The starting design, a 94-residue minibinder, lay with its third helix along a mostly helical face of a Complex 1 LYR protein domain-containing protein from Opisthokonta.

Target sequence: MSDHRRRVLDLYKRLQYMGREYPGGPDKFRQRCYNAFKRQSTETDPEKIEKAIGLGEYVVKEIEALYSLRKYRAMKRRYYDEK

Starting binder sequence: SKELKEARKEFIESLKEIIEAAKKKGLKDLVEALEEAIKAVKKGDIKKILEAVIDVLIEQLAYLINNPHKASEKDVAFPELTMAEAVYRVAKLQ

The two are predicted to dock like this:
Amino acid sequence: MSDHRRRVLDLYKRLQYMGREYPGGPDKFRQRCYNAFKRQSTETDPEKIEKAIGLGEYVVKEIEALYSLRKYRAMKRRYYDEK
Amino acid sequence: SKELKEARKEFIESLKEIIEAAKKKGLKDLVEALEEAIKAVKKGDIKKILEAVIDVLIEQLAYLINNPHKASEKDVAFPELTMAEAVYRVAKLQ
Repeated sequence: MSDHRRRVLDLYKRLQYMGREYPGGPDKFRQRCYNAFKRQSTETDPEKIEKAIGLGEYVVKEIEALYSLRKYRAMKRRYYDEK
Repeated sequence: SKELKEARKEFIESLKEIIEAAKKKGLKDLVEALEEAIKAVKKGDIKKILEAVIDVLIEQLAYLINNPHKASEKDVAFPELTMAEAVYRVAKLQ
């Protein structure tokens, strides 16, 4: 339970890695994240922190799913395979 | 293309519901990202749609991390139909 900071940093690290393939380019992604993640959390309740991290992990999975869709479109363009 | 226009319309309506929730909480950056997503869906440019939806998800993640005391499932608007599924439907019809 006291590993919440590590999990938040891990989520952020995973997000930064995915930004390498961001459609607007890695610099724009980096700036978007910087502007969004100006943090000032004062929450100390472990259950609220755990819930927020769990929701954040869900959001990261959604981004990963979108990158899988982007990969699919790149393969489709390469092979001209319309379905 | 009629099915595509309906899929876009349903996607936009879902985004507008998220906008209303975000406005009530004063989440200006999330509202802006959602408005850009609506513009991208209207244009039908899949690359811009992907970019805009990823921007929305980034803002939702940032809100959750920055405000854990206020976090709820409604703030991220992931009902039965996820945002990724909505993008997938539009992309398949184009």

At the center, binder L57, I58 and L61 met a hydrophobic patch that included target F29, F37, V59 and I63. Binder E51 formed a salt bridge with target K28, and binder D55 and E59 paired with target R32. The binder's fourth helix covered target L66 and L69. All structures and outcomes described here were computed, not measured.

## Step 1: Positions 51, 55 and 58

Changing E to G at position 51, D to M at 55 and I to A at 58 was expected to hurt binding. These third-helix residues had supplied salt bridges to target K28 and R32, a hydrogen bond to Y22 and packing against F29 and C33. The variant could not be placed reliably, so their loss was only a likely explanation. The starting design remained the current lead.

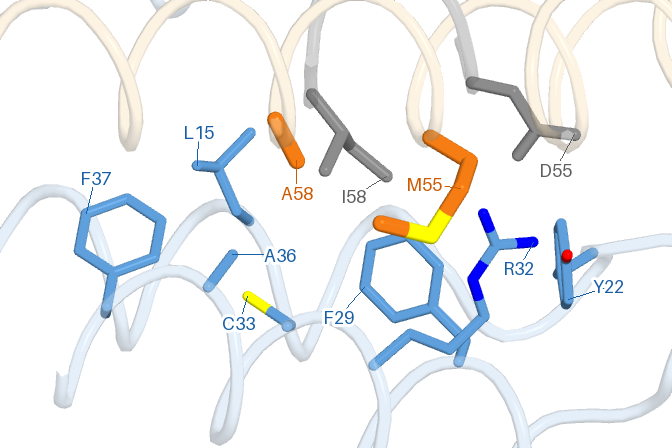
I to A at 58 and D to M at 55 near target Y22, F29 and R32, with old side chains gray, new ones orange and target residues blue. These views use one predicted model apiece and draw its polar contacts as dashes; the discussion ignores those that don't recur across predictions.

## Step 2: Positions 47, 54 and 77

With K to E at position 47, I to V at 54 and A to K at 77, the binder was predicted to bind more tightly. Residue 47 exchanged a contact with target P23 for salt bridges to R70 and R73, suggesting that an acid suited this basic patch. Binder V54 kept target Y22 and added L66 and Y67, while loop residue 77 newly reached target Y58. All three substitutions were carried forward.

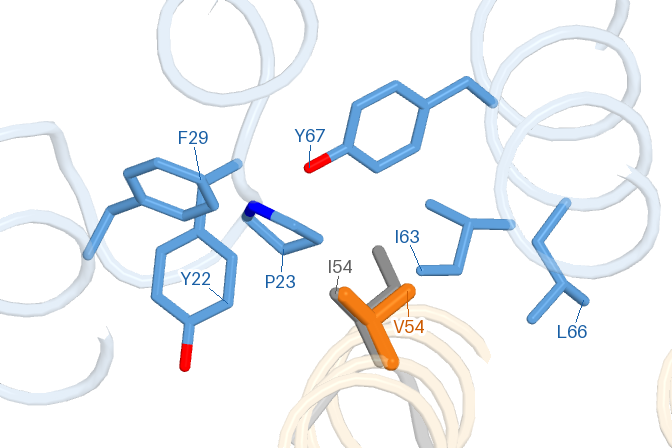
I to V at 54 among target Y22, L66 and Y67.

## Step 3: Positions 55, 64, 83 and 84

Substituting D to W at position 55, L to M at 64, M to N at 83 and A to M at 84 was expected to reduce affinity. Binder W55 still lay against target R32 but lost the salt bridge and the hydrogen bond to Y22. In the fourth helix, residues 83 and 84 lost their backbone hydrogen bonds to target E62, while binder M64 kept target L55. The combined polar losses may have been responsible.

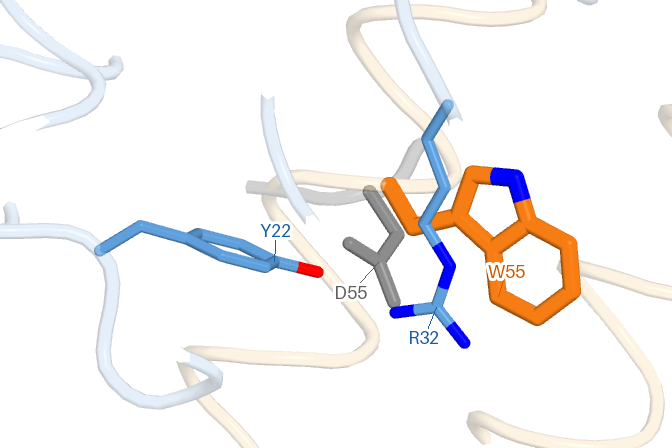
D to W at 55 beside target Y22 and R32.

## Step 4: Positions 57, 61 and 82

L to A at position 57, L to V at 61 and T to I at 82 gave a design predicted to bind far more weakly. The leucines had covered target L15, F37, V59 and I63, and the loop threonine had touched target E62. No dependable complex emerged, but shorter side chains plausibly left the hydrophobic center underfilled.

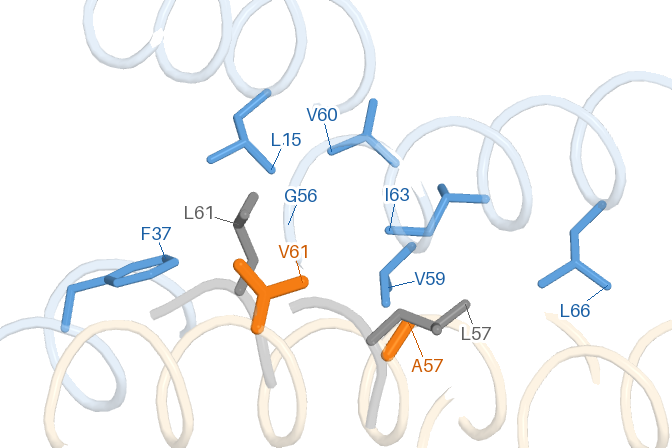
L to V at 61 and L to A at 57, with target L15, F37, V59 and I63.

## Step 5: Positions 57, 73 and 87

Together, L to I at position 57, E to Y at 73 and V to D at 87 were expected to hurt greatly. Binder L57 had sat against target V59 and I63, and binder V87 against target L66 and L69, whereas loop residue 73 had only grazed target L55. The new arrangement was uncertain, though a charge facing leucines would probably be costly.

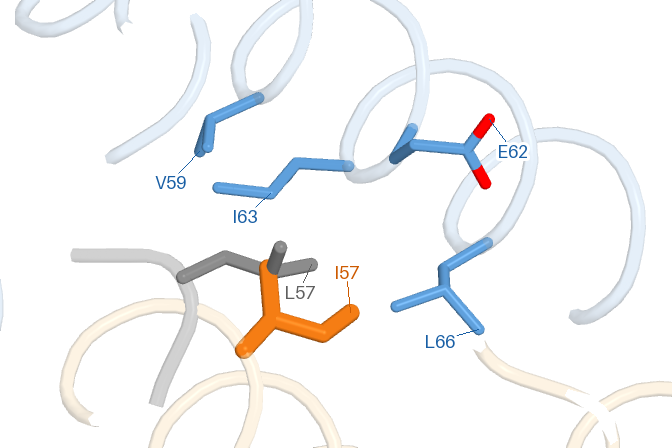
L to I at 57 near target V59, E62 and I63.

## Step 6: Positions 57, 61, 65 and 81

The variant with L to G at position 57, L to V at 61, I to A at 65 and L to E at 81 was predicted to bind more weakly. Binder G57, lacking a side chain, scarcely reached target V59 and I63, a likely cost. Residues 61 and 65 still met target F37, and residue 81 had no stable partner before or after. The contacts did not explain why this fared less badly than step 4.

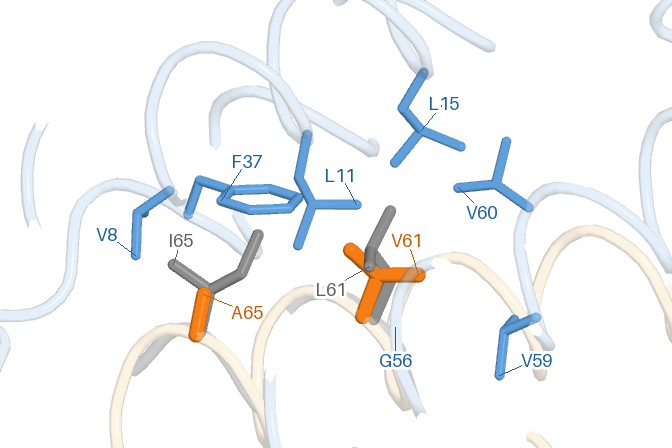
L to V at 61 and I to A at 65, with target V8, L15 and F37.

## Step 7: Positions 55, 57 and 64

Changing D to Y at position 55, L to Y at 57 and L to E at 64 was expected to enhance affinity. Binder Y57 kept the leucine's contacts, added target L66 and hydrogen-bonded to E62, so a ring with a polar tip seemed to suit this mixed surface. Binder Y55 lost the aspartate's polar bonds, but E36 in the binder's second helix formed a salt bridge with target R32. Binder E64 still touched target L55. This became the current lead, with no single substitution isolated as the cause.

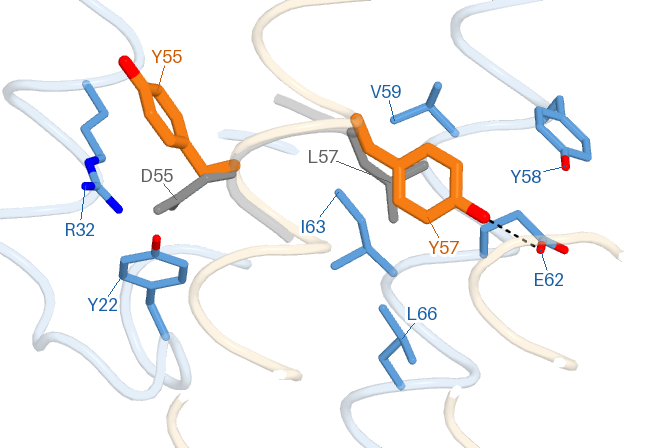
L to Y at 57 and D to Y at 55, with target Y22, R32, E62 and L66.

## Step 8: Positions 50, 64 and 88

L to K at position 50, E to W at 64 and Y to R at 88 were expected to hurt. Binder L50 had rested on target L66 and R70, and binder Y88 had packed against and hydrogen-bonded to target A65 and L69. Their replacements made only glancing contact, perhaps because flexible, charged side chains covered these leucines poorly. Binder W64 added target K51, evidently without compensating.

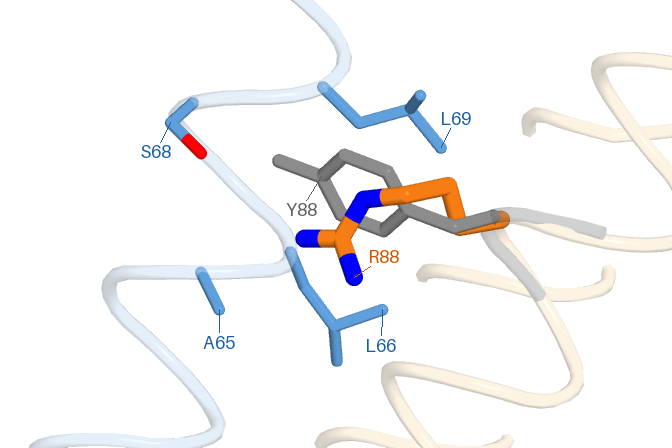
Y to R at 88 beside target A65 and L69.

## Step 9: Positions 36, 57 and 68

After E to K at position 36, Y to G at 57 and P to Y at 68, the binder was predicted to bind much more weakly. Its position on the target was unresolved. Possible causes were a positive charge replacing the partner of target R32, removal of the central ring, and loss of the loop proline that had met target E43 and K48.

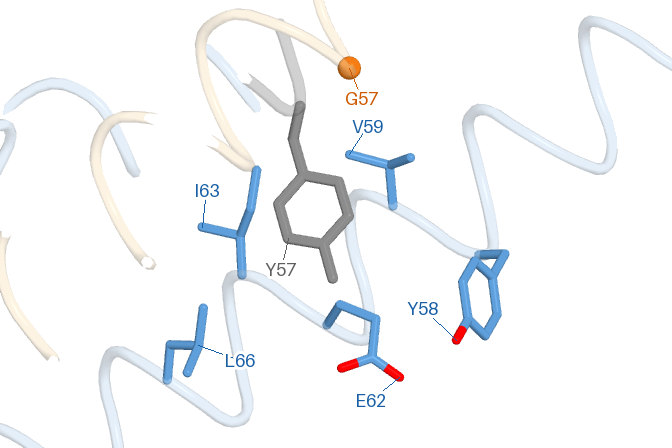
Y to G at 57 near target V59, E62, I63 and L66.

## Step 10: Positions 54, 61 and 87

Substituting V to L at position 54, L to M at 61 and V to F at 87 was expected to reduce affinity sharply. Binder L54 added target Y67, binder F87 added target L69, and residue 61 traded target L55 for V59. However, binder Y57 lost its hydrogen bond to target E62 and its contact with I63, and binder I58 lost target F37. The reshaped side chains may have displaced their neighbors.

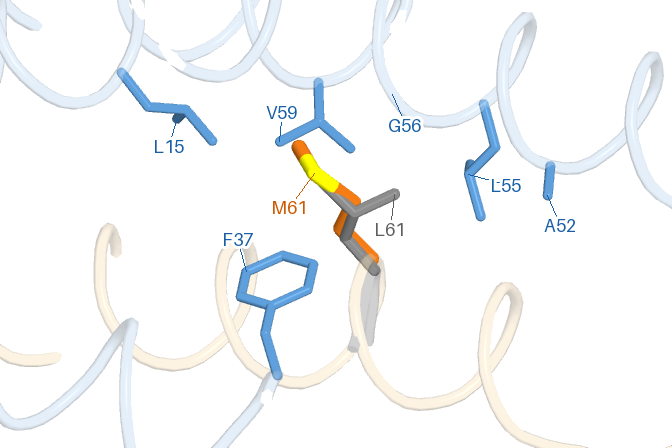
L to M at 61 among target F37, L55, G56 and V59.

## Step 11: Positions 57, 66 and 88

A design carrying Y to A at position 57, N to D at 66 and Y to E at 88 was predicted to bind far more weakly. The tyrosines had provided packing and hydrogen bonds around target E62 and L69, and binder N66 had touched target R39. Without a trustworthy structure, lost hydrophobic coverage could only be inferred.

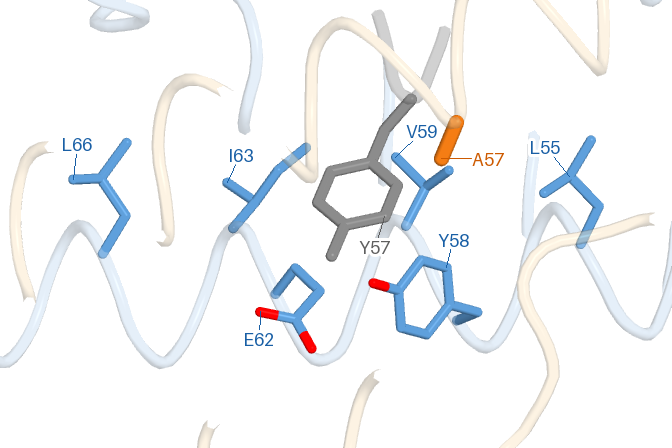
Y to A at 57 with target V59, E62 and I63.

## Step 12: Positions 55, 59, 84 and 88

Y to V at position 55, E to Y at 59, A to K at 84 and Y to K at 88 were expected to hurt severely. Residues 55 and 59 had faced target R32 and A36, while 84 and 88 had covered target L66 and L69. No reliable placement was found, but lysines were probably poor partners for those leucines.

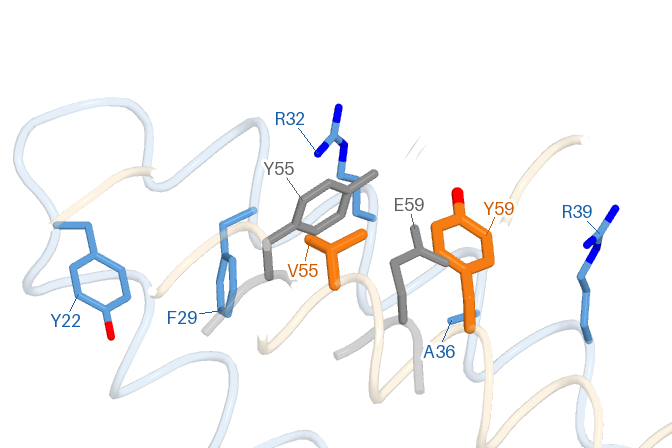
Y to V at 55 and E to Y at 59 near target R32 and A36.

## Step 13: Positions 46, 59 and 75

Changing I to G at position 46, E to Y at 59 and D to P at 75 was expected to reduce affinity greatly. Residue 46 lost its contact with target R73, and loop residue 75 its salt bridge to target K51. Residue 59 only brushed target A36, as before. Glycine might also have loosened the third helix, and proline constrained the loop.

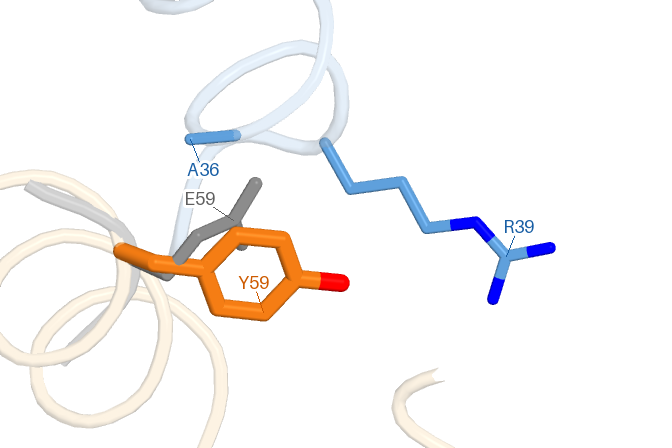
E to Y at 59 beside target A36 and R39.

## Step 14: Positions 58, 61 and 84

With I to Y at position 58, L to V at 61 and A to Y at 84, the design was predicted to bind much more weakly. Binder residues 58, 61 and the unchanged 62 all lost contact with target F37, although binder Y84 added target A65. Uncovering the target's F37 ring was a plausible cause.

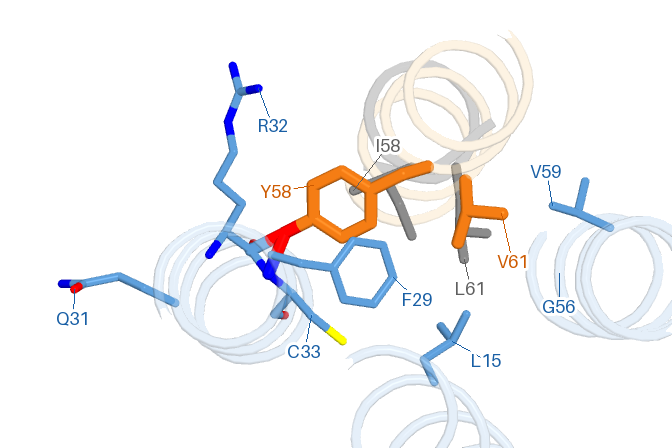
I to Y at 58 and L to V at 61, with target F29, C33, G56 and V59.

## Step 15: Positions 50, 55, 59 and 88

L to I at position 50, Y to D at 55, E to L at 59 and Y to I at 88 were expected to help. Binder I50 added target P23. The restored binder D55 regained its hydrogen bond to target Y22 and salt bridge to R32, while binder E36 lost its own bridge. Binder I88 kept target L69 without the tyrosine's hydrogen bonds, and binder L59 remained marginal. The restored polar bonds and added packing may both have contributed, and this became the current lead.

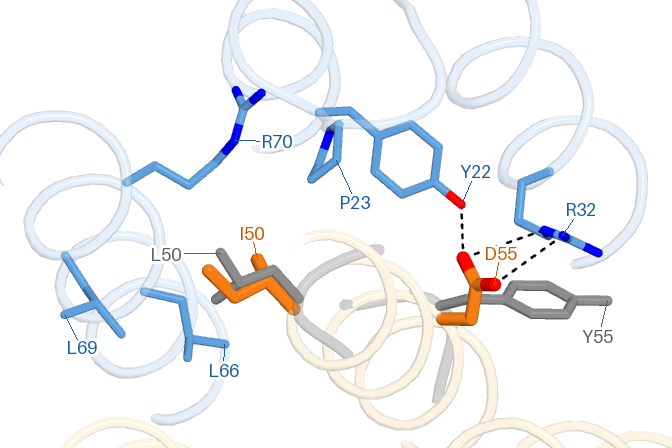
L to I at 50 and Y to D at 55, with target Y22, P23, R32 and L66.

## Step 16: Positions 51, 57 and 76

E to S at position 51, Y to R at 57 and V to F at 76 yielded a binder predicted to bind more weakly. Binder S51 lost the salt bridge to target K28 and most contact with Y22 and P23. Binder R57 formed a salt bridge with target E62 but lost Y58, and binder F76 found no stable partner. The new charge pair apparently did not offset the losses.

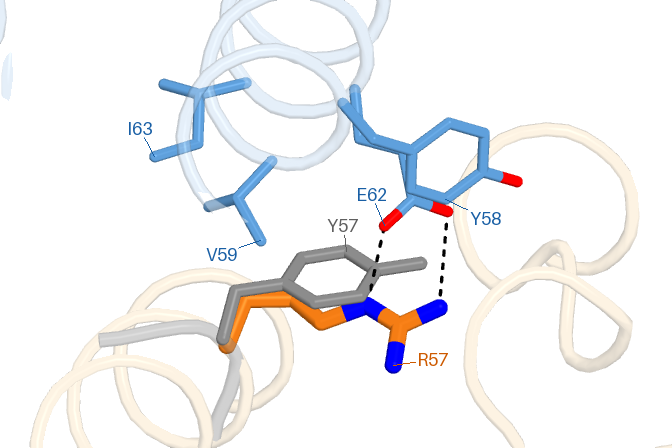
Y to R at 57 among target Y58, V59 and E62.

## The resulting design

The design from step 15 was the best overall and was predicted to bind far more tightly than the start, with a confidently modelled interface. It carried K to E at 47, L to I at 50, I to V at 54, L to Y at 57, E to L at 59, L to E at 64, A to K at 77 and Y to I at 88.

Final binder sequence: SKELKEARKEFIESLKEIIEAAKKKGLKDLVEALEEAIKAVKKGDIEKIIEAVVDVYILQLAYEINNPHKASEKDVKFPELTMAEAVIRVAKLQ

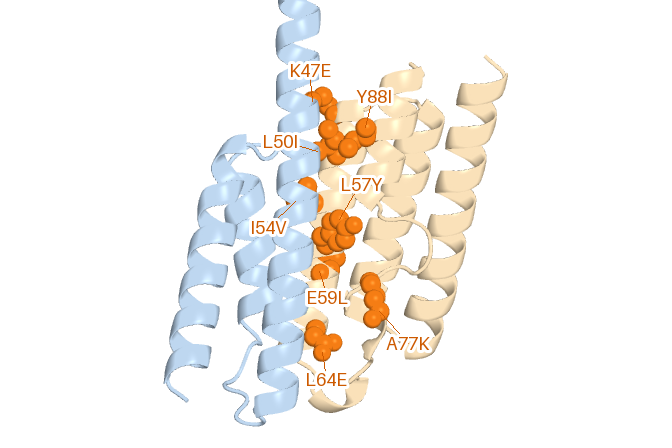
The final complex, with the target pale blue, the binder pale orange and side chains that differ from the start as orange spheres.

## What the predictions favored

Because substitutions came in groups, preferences at single positions remained inferences. The predictions favored a closely fitted hydrophobic center on the binder's third helix: V54 against target Y22 and I63, binder I58 and L61 around target F37, and a tyrosine at 57 that covered target V59 while hydrogen-bonding to E62. Around it, they favored acids at binder positions 47, 51 and 55, facing target R70, K28 and R32, although tyrosine at 55 also appeared in an improved design. Nonpolar side chains at binder positions 50, 84, 87 and 88 suited target L66 and L69.

The predictions disfavored designs that shrank binder residues 57, 58 or 61, put charges at 50, 84, 87 or 88, or added bulk at the expense of contacts with target F37 and E62.